Notebook: swaps in a 77-residue minibinder against a UspA domain protein

Target, UspA domain protein from Dethiobacter alkaliphilus (possibly one domain of it): MKILVCVDGSEQSKRALEETVYIAGGYNVEEVSVIHVLNYRPESHGEVAFPANEHLEYYNQLKHKAKSDSQHILSEAVELLESKKLKVTPIFEEGHPATIINKLAEAEGYDIIILGSKGLSGLKKVLFGSVSNAVLQGAQCNVYIVK
Binder, starting design: GLSVHFNVDGADITIDDDDLDEYSEIEVRGYRLEAPPSEDGDSVLIRIIREDDVSELKKPFDDPDFDLSRFLERILR

The predicted pose of the binder on its target:
Amino acid sequence: MKILVCVDGSEQSKRALEETVYIAGGYNVEEVSVIHVLNYRPESHGEVAFPANEHLEYYNQLKHKAKSDSQHILSEAVELLESKKLKVTPIFEEGHPATIINKLAEAEGYDIIILGSKGLSGLKKVLFGSVSNAVLQGAQCNVYIVK
Amino acid sequence: GLSVHFNVDGADITIDDDDLDEYSEIEVRGYRLEAPPSEDGDSVLIRIIREDDVSELKKPFDDPDFDLSRFLERILR
């Protein structure tokens, strides 16, 4: 059984990691891959008070920090799973989360994708977030959405 | 038609792609299992409910190597 678990640092993604431990214990797990996808916020409108050169450097600093924060999210997820005696392969990607997750799962032949019901920006009255719904609809393998 | 078969707590359950709504009232270990209508005819949806917590499994019909009974035994703890 080949598992792909998706994380974004949210409480729901932490529960998805914990569920992955239980699922892996019941199967002959070949590989547990943990993916984090940095979803760009390519907003070029919110920067009004800077010269063009300083705007570009400020944008690059924000992007660098976002990437560093994302790599920390992935590292914490790996540490959690490894503390439960799992062998883990971390994957970092940048782009549209559901598109990347579904494409990777098909290309690498994962048996199941596990993810939380909502991300960091999820609304309280929505059962599943936009990423989890898009993965659920687009994936060709098993998908388990954890609340 | 296509079907999915599994066993949990000694109950044998079959979900047919034609009659998914008939299984909405199955209770197992304090969880309610539902099979809502799927927009994709190639898979079954199994919604797993306990109080306000809702999890969902999408399982393709053509994946016989995925042991659904074993999966449910792990997550319905």
């Amino acid at each position: 059984m080949k598992i792909l678990v998706c994380v974004d640092g949210s409480e729901q993604s932490k529960r998805a990691l914990e569920e992955t431990v239980y699922i892996a214990g019941g199967y002959n797990v070949e590989e547990v891959s943990v993916i984090h996808v940095l979803n760009y916020r390519p907003e070029s409108h919110g920067e009004v008070a800077f010269p063009a050169n300083e705007h570009l450097e400020y944008y690059n600093q924000l992007k660098h920090k976002a990437k560093s924060d994302s790599q920390h999210i992935l590292s914490e997820a790996v540490e959690l799973l490894e503390s439960k005696k799992l062998k883990v392969t971390p994957i970092f990607e940048e782009g549209h989360p559901a598109t990347i997750i579904n494409k990777l799962a098909e290309a690498e032949g994962y048996d199941i994708i596990i993810l939380g019901s909502k991300g960091l920006s999820g609304l309280k009255k929505v059962l599943f977030g936009s990423v989890s719904n898009a993965v659920l609809q687009g994936a060709q393998c098993n998908v388990y959405i954890v609340k | 038609g296509l079907s999915v078969h599994f066993n949990v707590d000694g109950a044998d359950i079959t979900i047919d792609d034609d009659d998914l709504d008939e299984y909405s009232e199955i209770e197992v270990r304090g969880y309610r299992l539902e099979a809502p209508p799927s927009e994709d005819g190639d898979s079954v949806l199994i919604r797993i409910i306990r109080e306000d917590d809702v999890s969902e499994l999408k399982k393709p019909f053509d994946d016989p190597d995925f042991d659904l009974s074993r999966f449910l035994e792990r997550i319905l703890r």

Every structure and every outcome below was computed by a structure prediction model; nothing was measured, and whether any of these designs binds is unknown.

The site centered on the target's edge strand, N142 to V146, with the helix residues E19, Y22 and I23 and the loop residue Y27 beside it. The binder met it with two pieces. Its strand 6 (residues 53 to 60) ran along the target strand, with backbone H-bonds from E56 to I145 and from K58 to V143. Its C-terminal helix and tail placed F71 and I75 on I23 and Y144, while R77 formed a salt bridge with E19. Each trial was made on the current lead, which at first was the starting design.

1. Trial 1 was a single swap in strand 6, E56->L. Set against the current lead, this variant was a stronger predicted binder, and it became the new lead. E56 had packed on the target's F128. L56 kept that contact and the backbone pairing with I145, and added packing on L136 and I145. A nonpolar side chain probably suits these nonpolar neighbors better than a charged one.

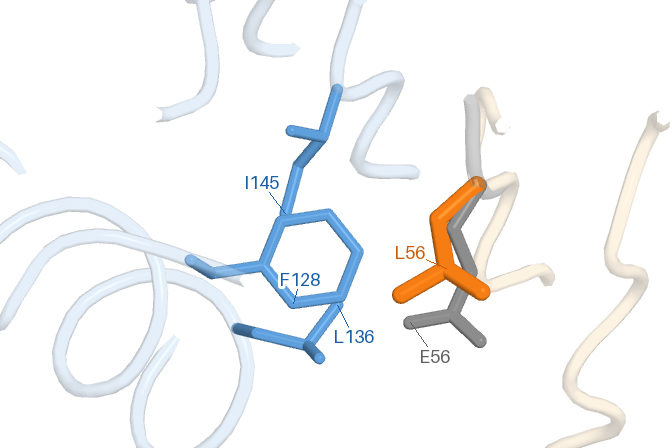
Close-up of E56->L, old side chain gray and new one orange, with target residues F128, L136 and I145 in blue. Here and below, any dashes link polar atoms that lie close in one sampled model; only those that persist from model to model count as bonds in the text.

2. Trial 2 changed a neighboring strand residue, V54->E. Against the current lead, the variant lost heavily on predicted affinity, and the lead stood. V54 had made only slight contact with the target's K147. With E54 the model settled on no reliable placement of the binder. Opposite charges should attract here, so the contacts do not explain the loss.

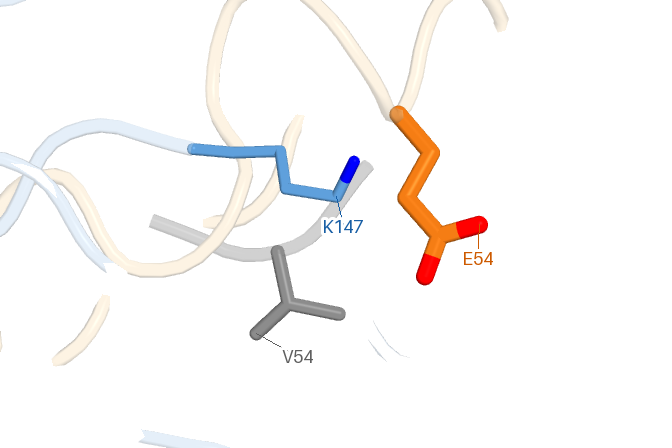
Close-up of V54->E, laid onto the earlier design's pose, with target residue K147.

3. Trial 3 returned to the same position with V54->A. Entry V54->A — effect: predicted strongly unfavorable for binding. The lead was kept. Alanine is smaller than valine and still nonpolar, yet the predicted placement again became unreliable. V54's light touch on K147 was too little to account for so large a drop.

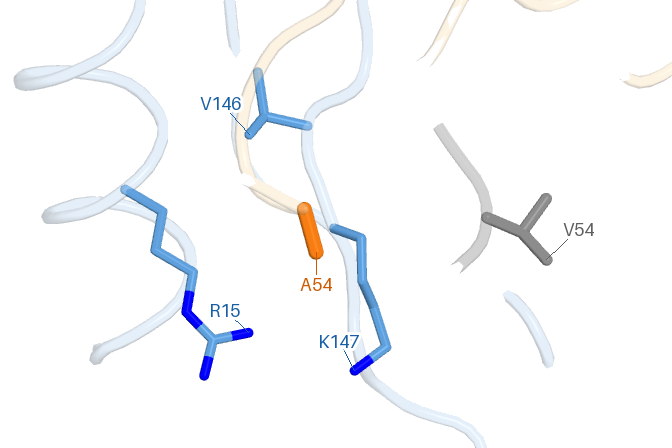
Close-up of V54->A, laid onto the earlier design's pose, with target residues R15, V146 and K147.

4. Trial 4 moved to the binder's last residue, R77->L. Set against the current lead, the variant was a weaker predicted binder, and it was set aside. R77 had held a salt bridge with the target's E19 and packed on Y22; L77 kept neither. R70 gained packing on G26. Leucine carries no charge to pair with E19, which probably cost more than that gain returned.

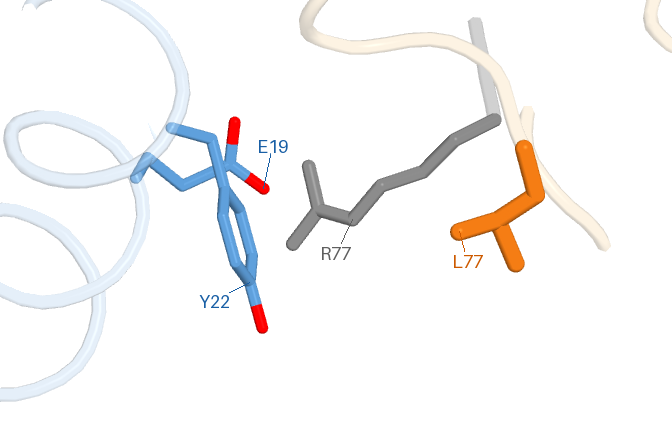
Close-up of R77->L, with target residues E19 and Y22.

5. Trial 5 combined L57->K/F66->L/F71->G/R77->K. Against the current lead, the variant lost by a wide margin on predicted affinity, and the lead stayed. L57 had packed on Y144, F66 on I112 and N142, and F71 on I23, Y27, I112 and Y144. No dependable pose remained. Glycine has no side chain to replace F71's broad packing, a likely contributor, but the four swaps cannot be separated.

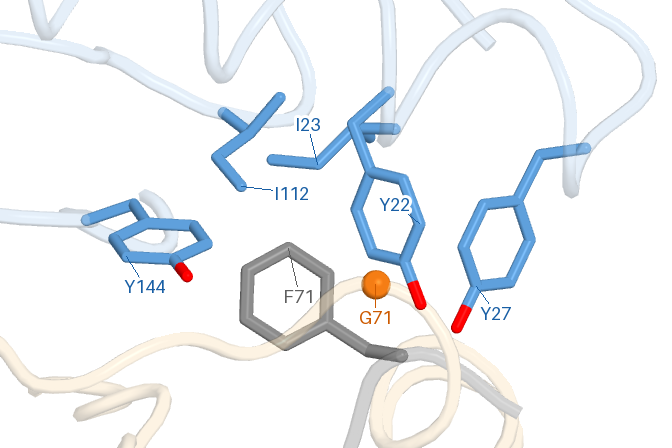
Close-up of F71->G, with target residues Y22, I23, Y27, I112 and Y144.

6. Trial 6 combined K58->F/P60->Q/F71->Y/I75->N. Entry K58->F/P60->Q/F71->Y/I75->N — effect: predicted strongly unfavorable for binding. It was not carried forward. K58 had H-bonded to the backbone of L136 and A139, P60 had packed on C141 and N142, and I75 on I23 and Y144. The model lost confidence in the whole arrangement. Phenylalanine cannot make K58's side-chain H-bonds, though any of the four swaps may have done the harm.

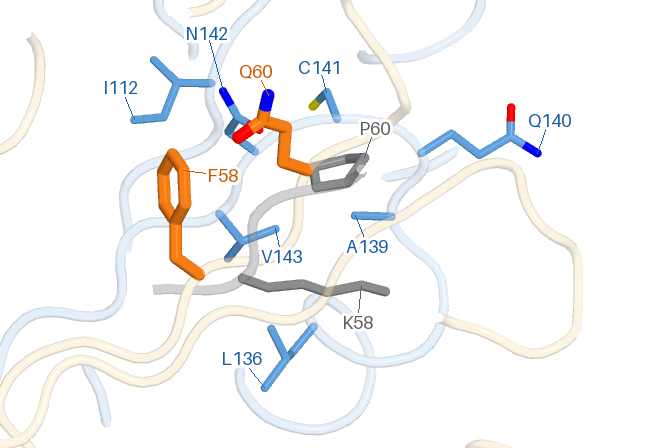
Close-up of K58->F and P60->Q, with target residues I112, L136, A139, Q140, C141, N142 and V143.

7. Trial 7 was a single strand 6 swap, S55->R. Set against the current lead, the variant was a stronger predicted binder, and it became the new lead. S55 had packed on Y144 and H-bonded to the backbone of K147. R55 gave up that H-bond, and D53 lost its packing on K147. In exchange, R55 formed a salt bridge with E19, H-bonded to Y144 and packed on Y144 and V146. Its length and positive charge probably made the difference.

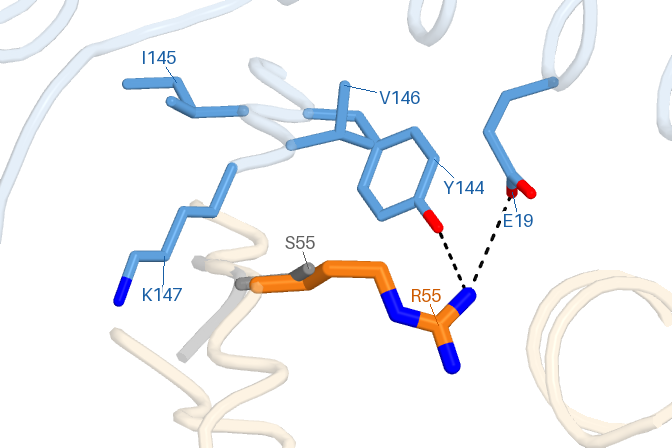
Close-up of S55->R, with target residues E19, Y144, I145, V146 and K147.

8. Trial 8 combined L2->P/L56->E/R70->K/R74->P. Against the current lead, the variant lost on predicted affinity, and the lead stood. E56 gained a salt bridge with K147 but gave up L56's packing on V126, F128 and I145. K70 and P74 both lost side-chain H-bonds to the target's backbone, at G26 and Y22. The new charge pair probably did not cover those losses together; residue 2 touched nothing before or after.

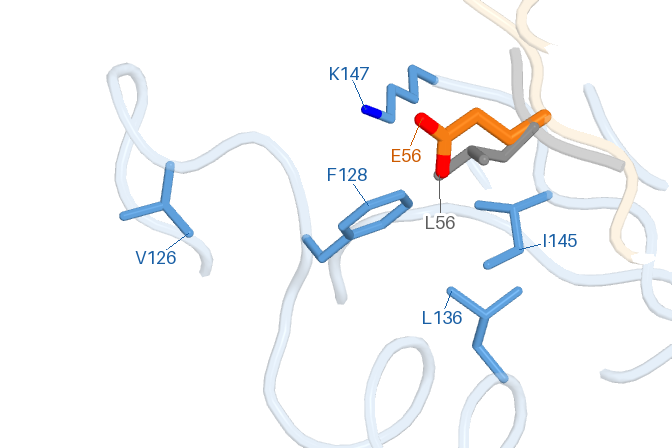
Close-up of L56->E, with target residues V126, F128, L136, I145 and K147.

9. Trial 9 combined D52->Q/V54->S/P60->S/R70->L. Entry D52->Q/V54->S/P60->S/R70->L — effect: predicted strongly unfavorable for binding. The lead was unchanged. In this lead V54 packed on L120, P60 on C141 and N142, and R70 H-bonded to the backbone of G26. No trustworthy pose survived. Leucine cannot make R70's H-bond, one possible cause among four.

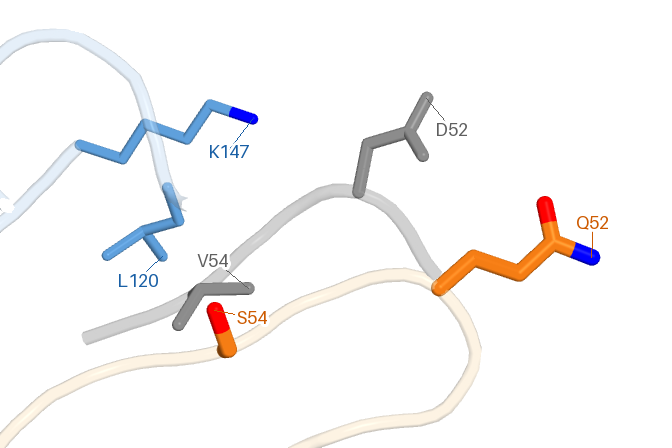
Close-up of V54->S and D52->Q, laid onto the earlier design's pose, with target residues L120 and K147.

10. Trial 10 combined R47->E/V54->Y/P60->W/R70->Y. Set against the current lead, the variant was a far weaker predicted binder, and it was dropped. R47 had only brushed L123, K124 and V126. A negative charge there, or the much larger side chains at 54 and 60, may have fitted badly, but the binder's position was no longer predicted with confidence and no single swap can be blamed.

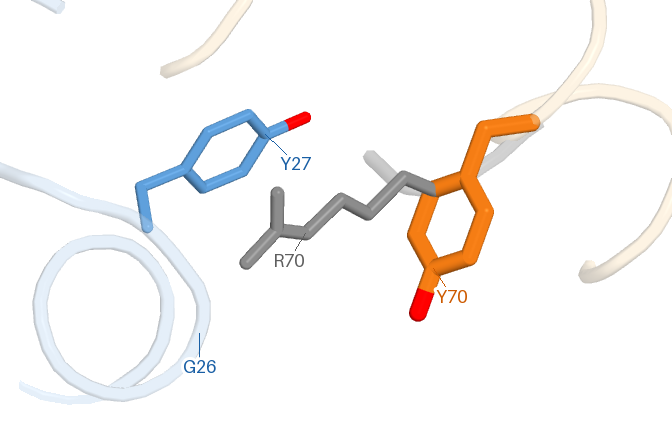
Close-up of R70->Y, laid onto the earlier design's pose, with target residues G26 and Y27.

11. Trial 11 tried V54->E again, now beside R55. Against the current lead, the variant tied on predicted affinity, so the lead was not replaced. E54 formed a salt bridge and a backbone H-bond with K147 and packed on it. V54's packing on L120 disappeared, as did L45's on L136. The gain in charge pairing and the loss of nonpolar contact may roughly have canceled.

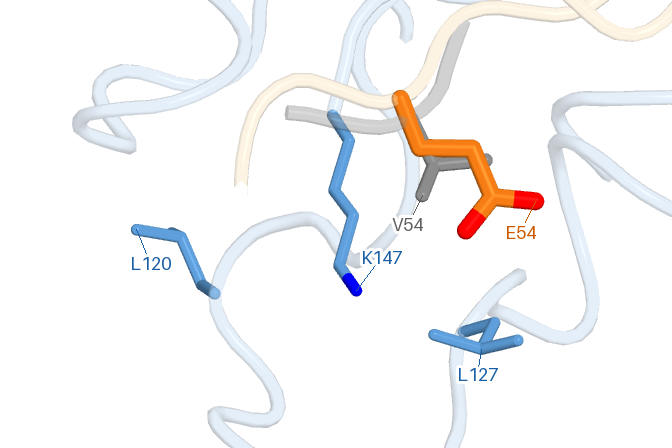
Close-up of V54->E, with target residues L120, L127 and K147.

12. Trial 12 combined L45->W/K59->H/F66->S/R77->M. Entry L45->W/K59->H/F66->S/R77->M — effect: predicted strongly unfavorable for binding. The lead remained. W45 still packed on L136, and H59 gained an H-bond to N142. But S66 lost the packing on I112 and N142, M77 lost the salt bridge with E19, and the whole pose shifted. Small, polar serine is a poor stand-in for phenylalanine, and methionine has no charge; either could have contributed.

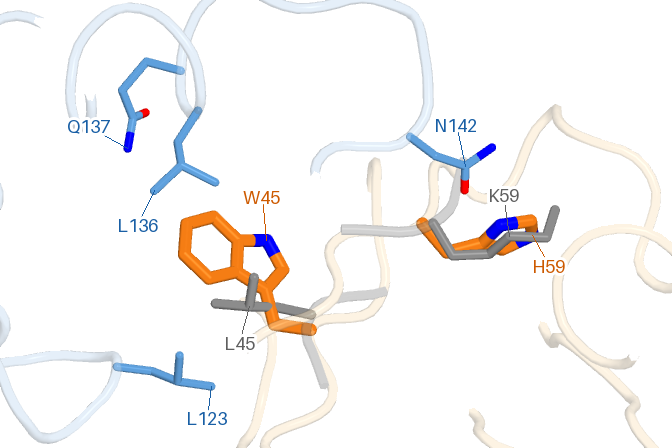
Close-up of L45->W and K59->H, with target residues L123, L136, Q137 and N142.

13. Trial 13 was a single swap, V54->L. Set against the current lead, the variant was a far weaker predicted binder, and the lead stood. L54 packed on F128 in place of L120 and gained a backbone H-bond with K147. Both side chains are nonpolar, and these contacts do not explain so large a loss.

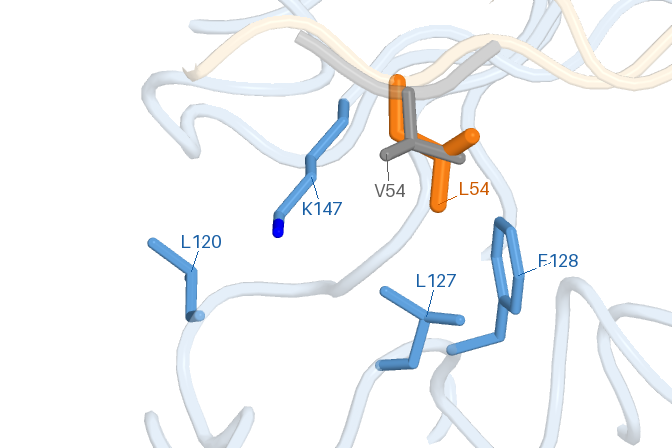
Close-up of V54->L, with target residues L120, L127, F128 and K147.

14. Trial 14 was P60->N alone, at the end of strand 6. Against the current lead, the variant lost heavily on predicted affinity and was not kept. P60 had packed on C141 and N142; with N60 no firm placement was found. Asparagine is polar and lacks proline's rigid ring, which may matter here.

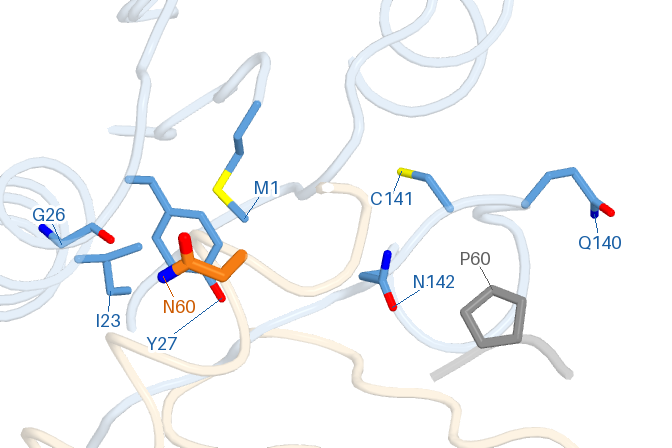
Close-up of P60->N, laid onto the earlier design's pose, with target residues M1, I23, G26, Y27, Q140, C141 and N142.

15. Trial 15 was I26->L, in strand 3, away from the target. Entry I26->L — effect: predicted strongly unfavorable for binding. The lead was kept. Neither side chain touched the target. Elsewhere R55 lost packing on V146, K58 its H-bond to the backbone of A139, and F66 its packing on I112, while R74 gained packing on G25. Why a buried-type residue swapped for one of equal size did this is not clear from the contacts.

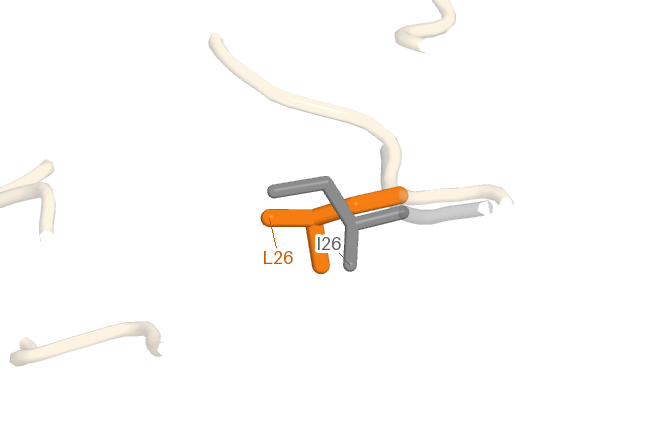
Close-up of I26->L, with no target residue close enough to be drawn.

16. Trial 16 combined K58->W/R70->Y/R74->L/I75->M. Set against the current lead, the variant was a weaker predicted binder, and the lead stayed. W58 packed more widely, on L136, A139, C141 and V143, but lost K58's H-bonds to the backbone of L136 and A139. Y70 kept an H-bond to the backbone of G26, and M75 added packing on Y22. Added bulk probably did not repay the lost polar contacts, though the swaps were not separated.

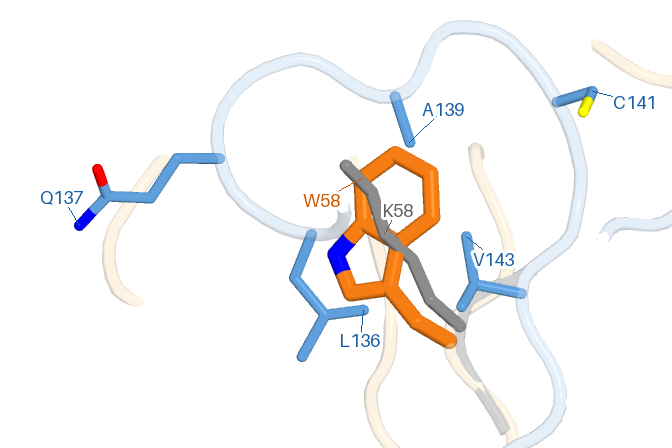
Close-up of K58->W, with target residues L136, Q137, A139, C141 and V143.

17. Trial 17 combined P36->K/R47->Y/V54->E/K59->H. Against the current lead, the variant won on predicted affinity and became the new lead. Y47 packed on S121, G122 and L123, and K36 on L123. E54 formed a salt bridge with K147 while still packing on L120, and H59 H-bonded to N142. V54->E alone had only tied, so the gain probably needed at least one of the other swaps; which one is unknown.

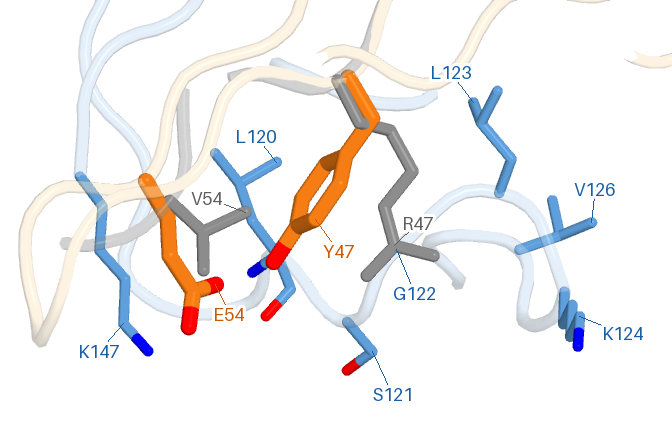
Close-up of V54->E and R47->Y, with target residues L120, S121, G122, L123, K124, V126 and K147.

18. Trial 18 combined E34->Q/E54->Y/P60->A/F66->Y. Entry E34->Q/E54->Y/P60->A/F66->Y — effect: predicted strongly unfavorable for binding. The lead stood. E34 had packed on L123, and E54 had held its salt bridge with K147. No credible pose remained. Tyrosine has no negative charge to offer K147, a possible part of the loss, but the P60 and F66 swaps are equally suspect.

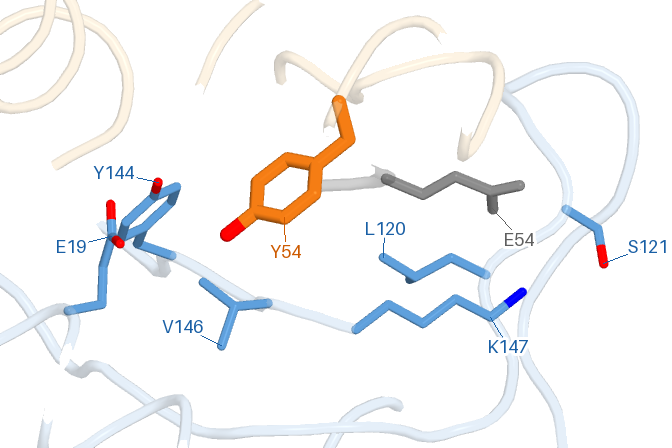
Close-up of E54->Y, laid onto the earlier design's pose, with target residues E19, L120, S121, Y144, V146 and K147.

The overall best was therefore the trial 17 design, carrying P36->K, R47->Y, V54->E, S55->R, E56->L and K59->H, and predicted to bind far better than the start.
Final design: GLSVHFNVDGADITIDDDDLDEYSEIEVRGYRLEAKPSEDGDSVLIYIIREDDERLLKHPFDDPDFDLSRFLERILR

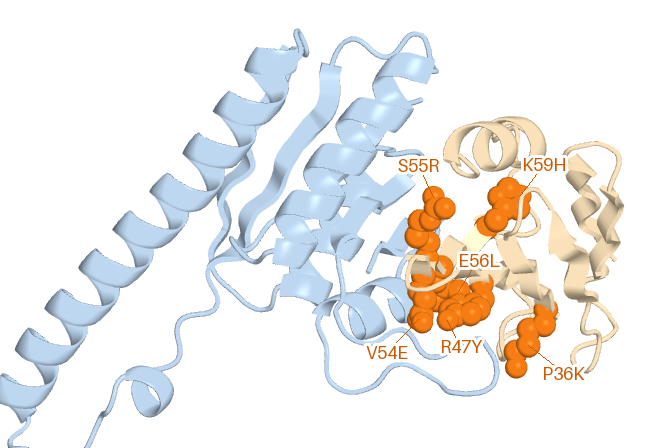
The whole final complex, target pale blue and binder pale orange, with the side chains that differ from the start as orange spheres.

What this target wants, as far as the predictions favor anything, is a strand laid along N142 to V146 and a helix set against Y22 to Y27. On the strand, position 56 favors a nonpolar side chain facing F128, L136 and I145, and position 55 a long, positive one reaching E19 and Y144. Arginine at 77 also serves E19, and leucine there was weaker. Position 60 favors proline: asparagine alone failed badly, and every group that replaced the proline did too. Lysine at 58 and aromatic rings at 66 and 71 look worth keeping, though they were tested only in groups.

Position 54 depends on its surroundings. Glutamate, facing K147, failed before R55 was present, tied after it, and sat in the final design; alanine and leucine each failed alone. Tyrosine at 47 and lysine at 36 may help by covering the loop at S121 to L123, but their shares were never isolated. The predictions advise against giving up charge pairs with E19, trading backbone H-bonds for bulk, or assuming that a residue away from the interface, such as I26, is free to change.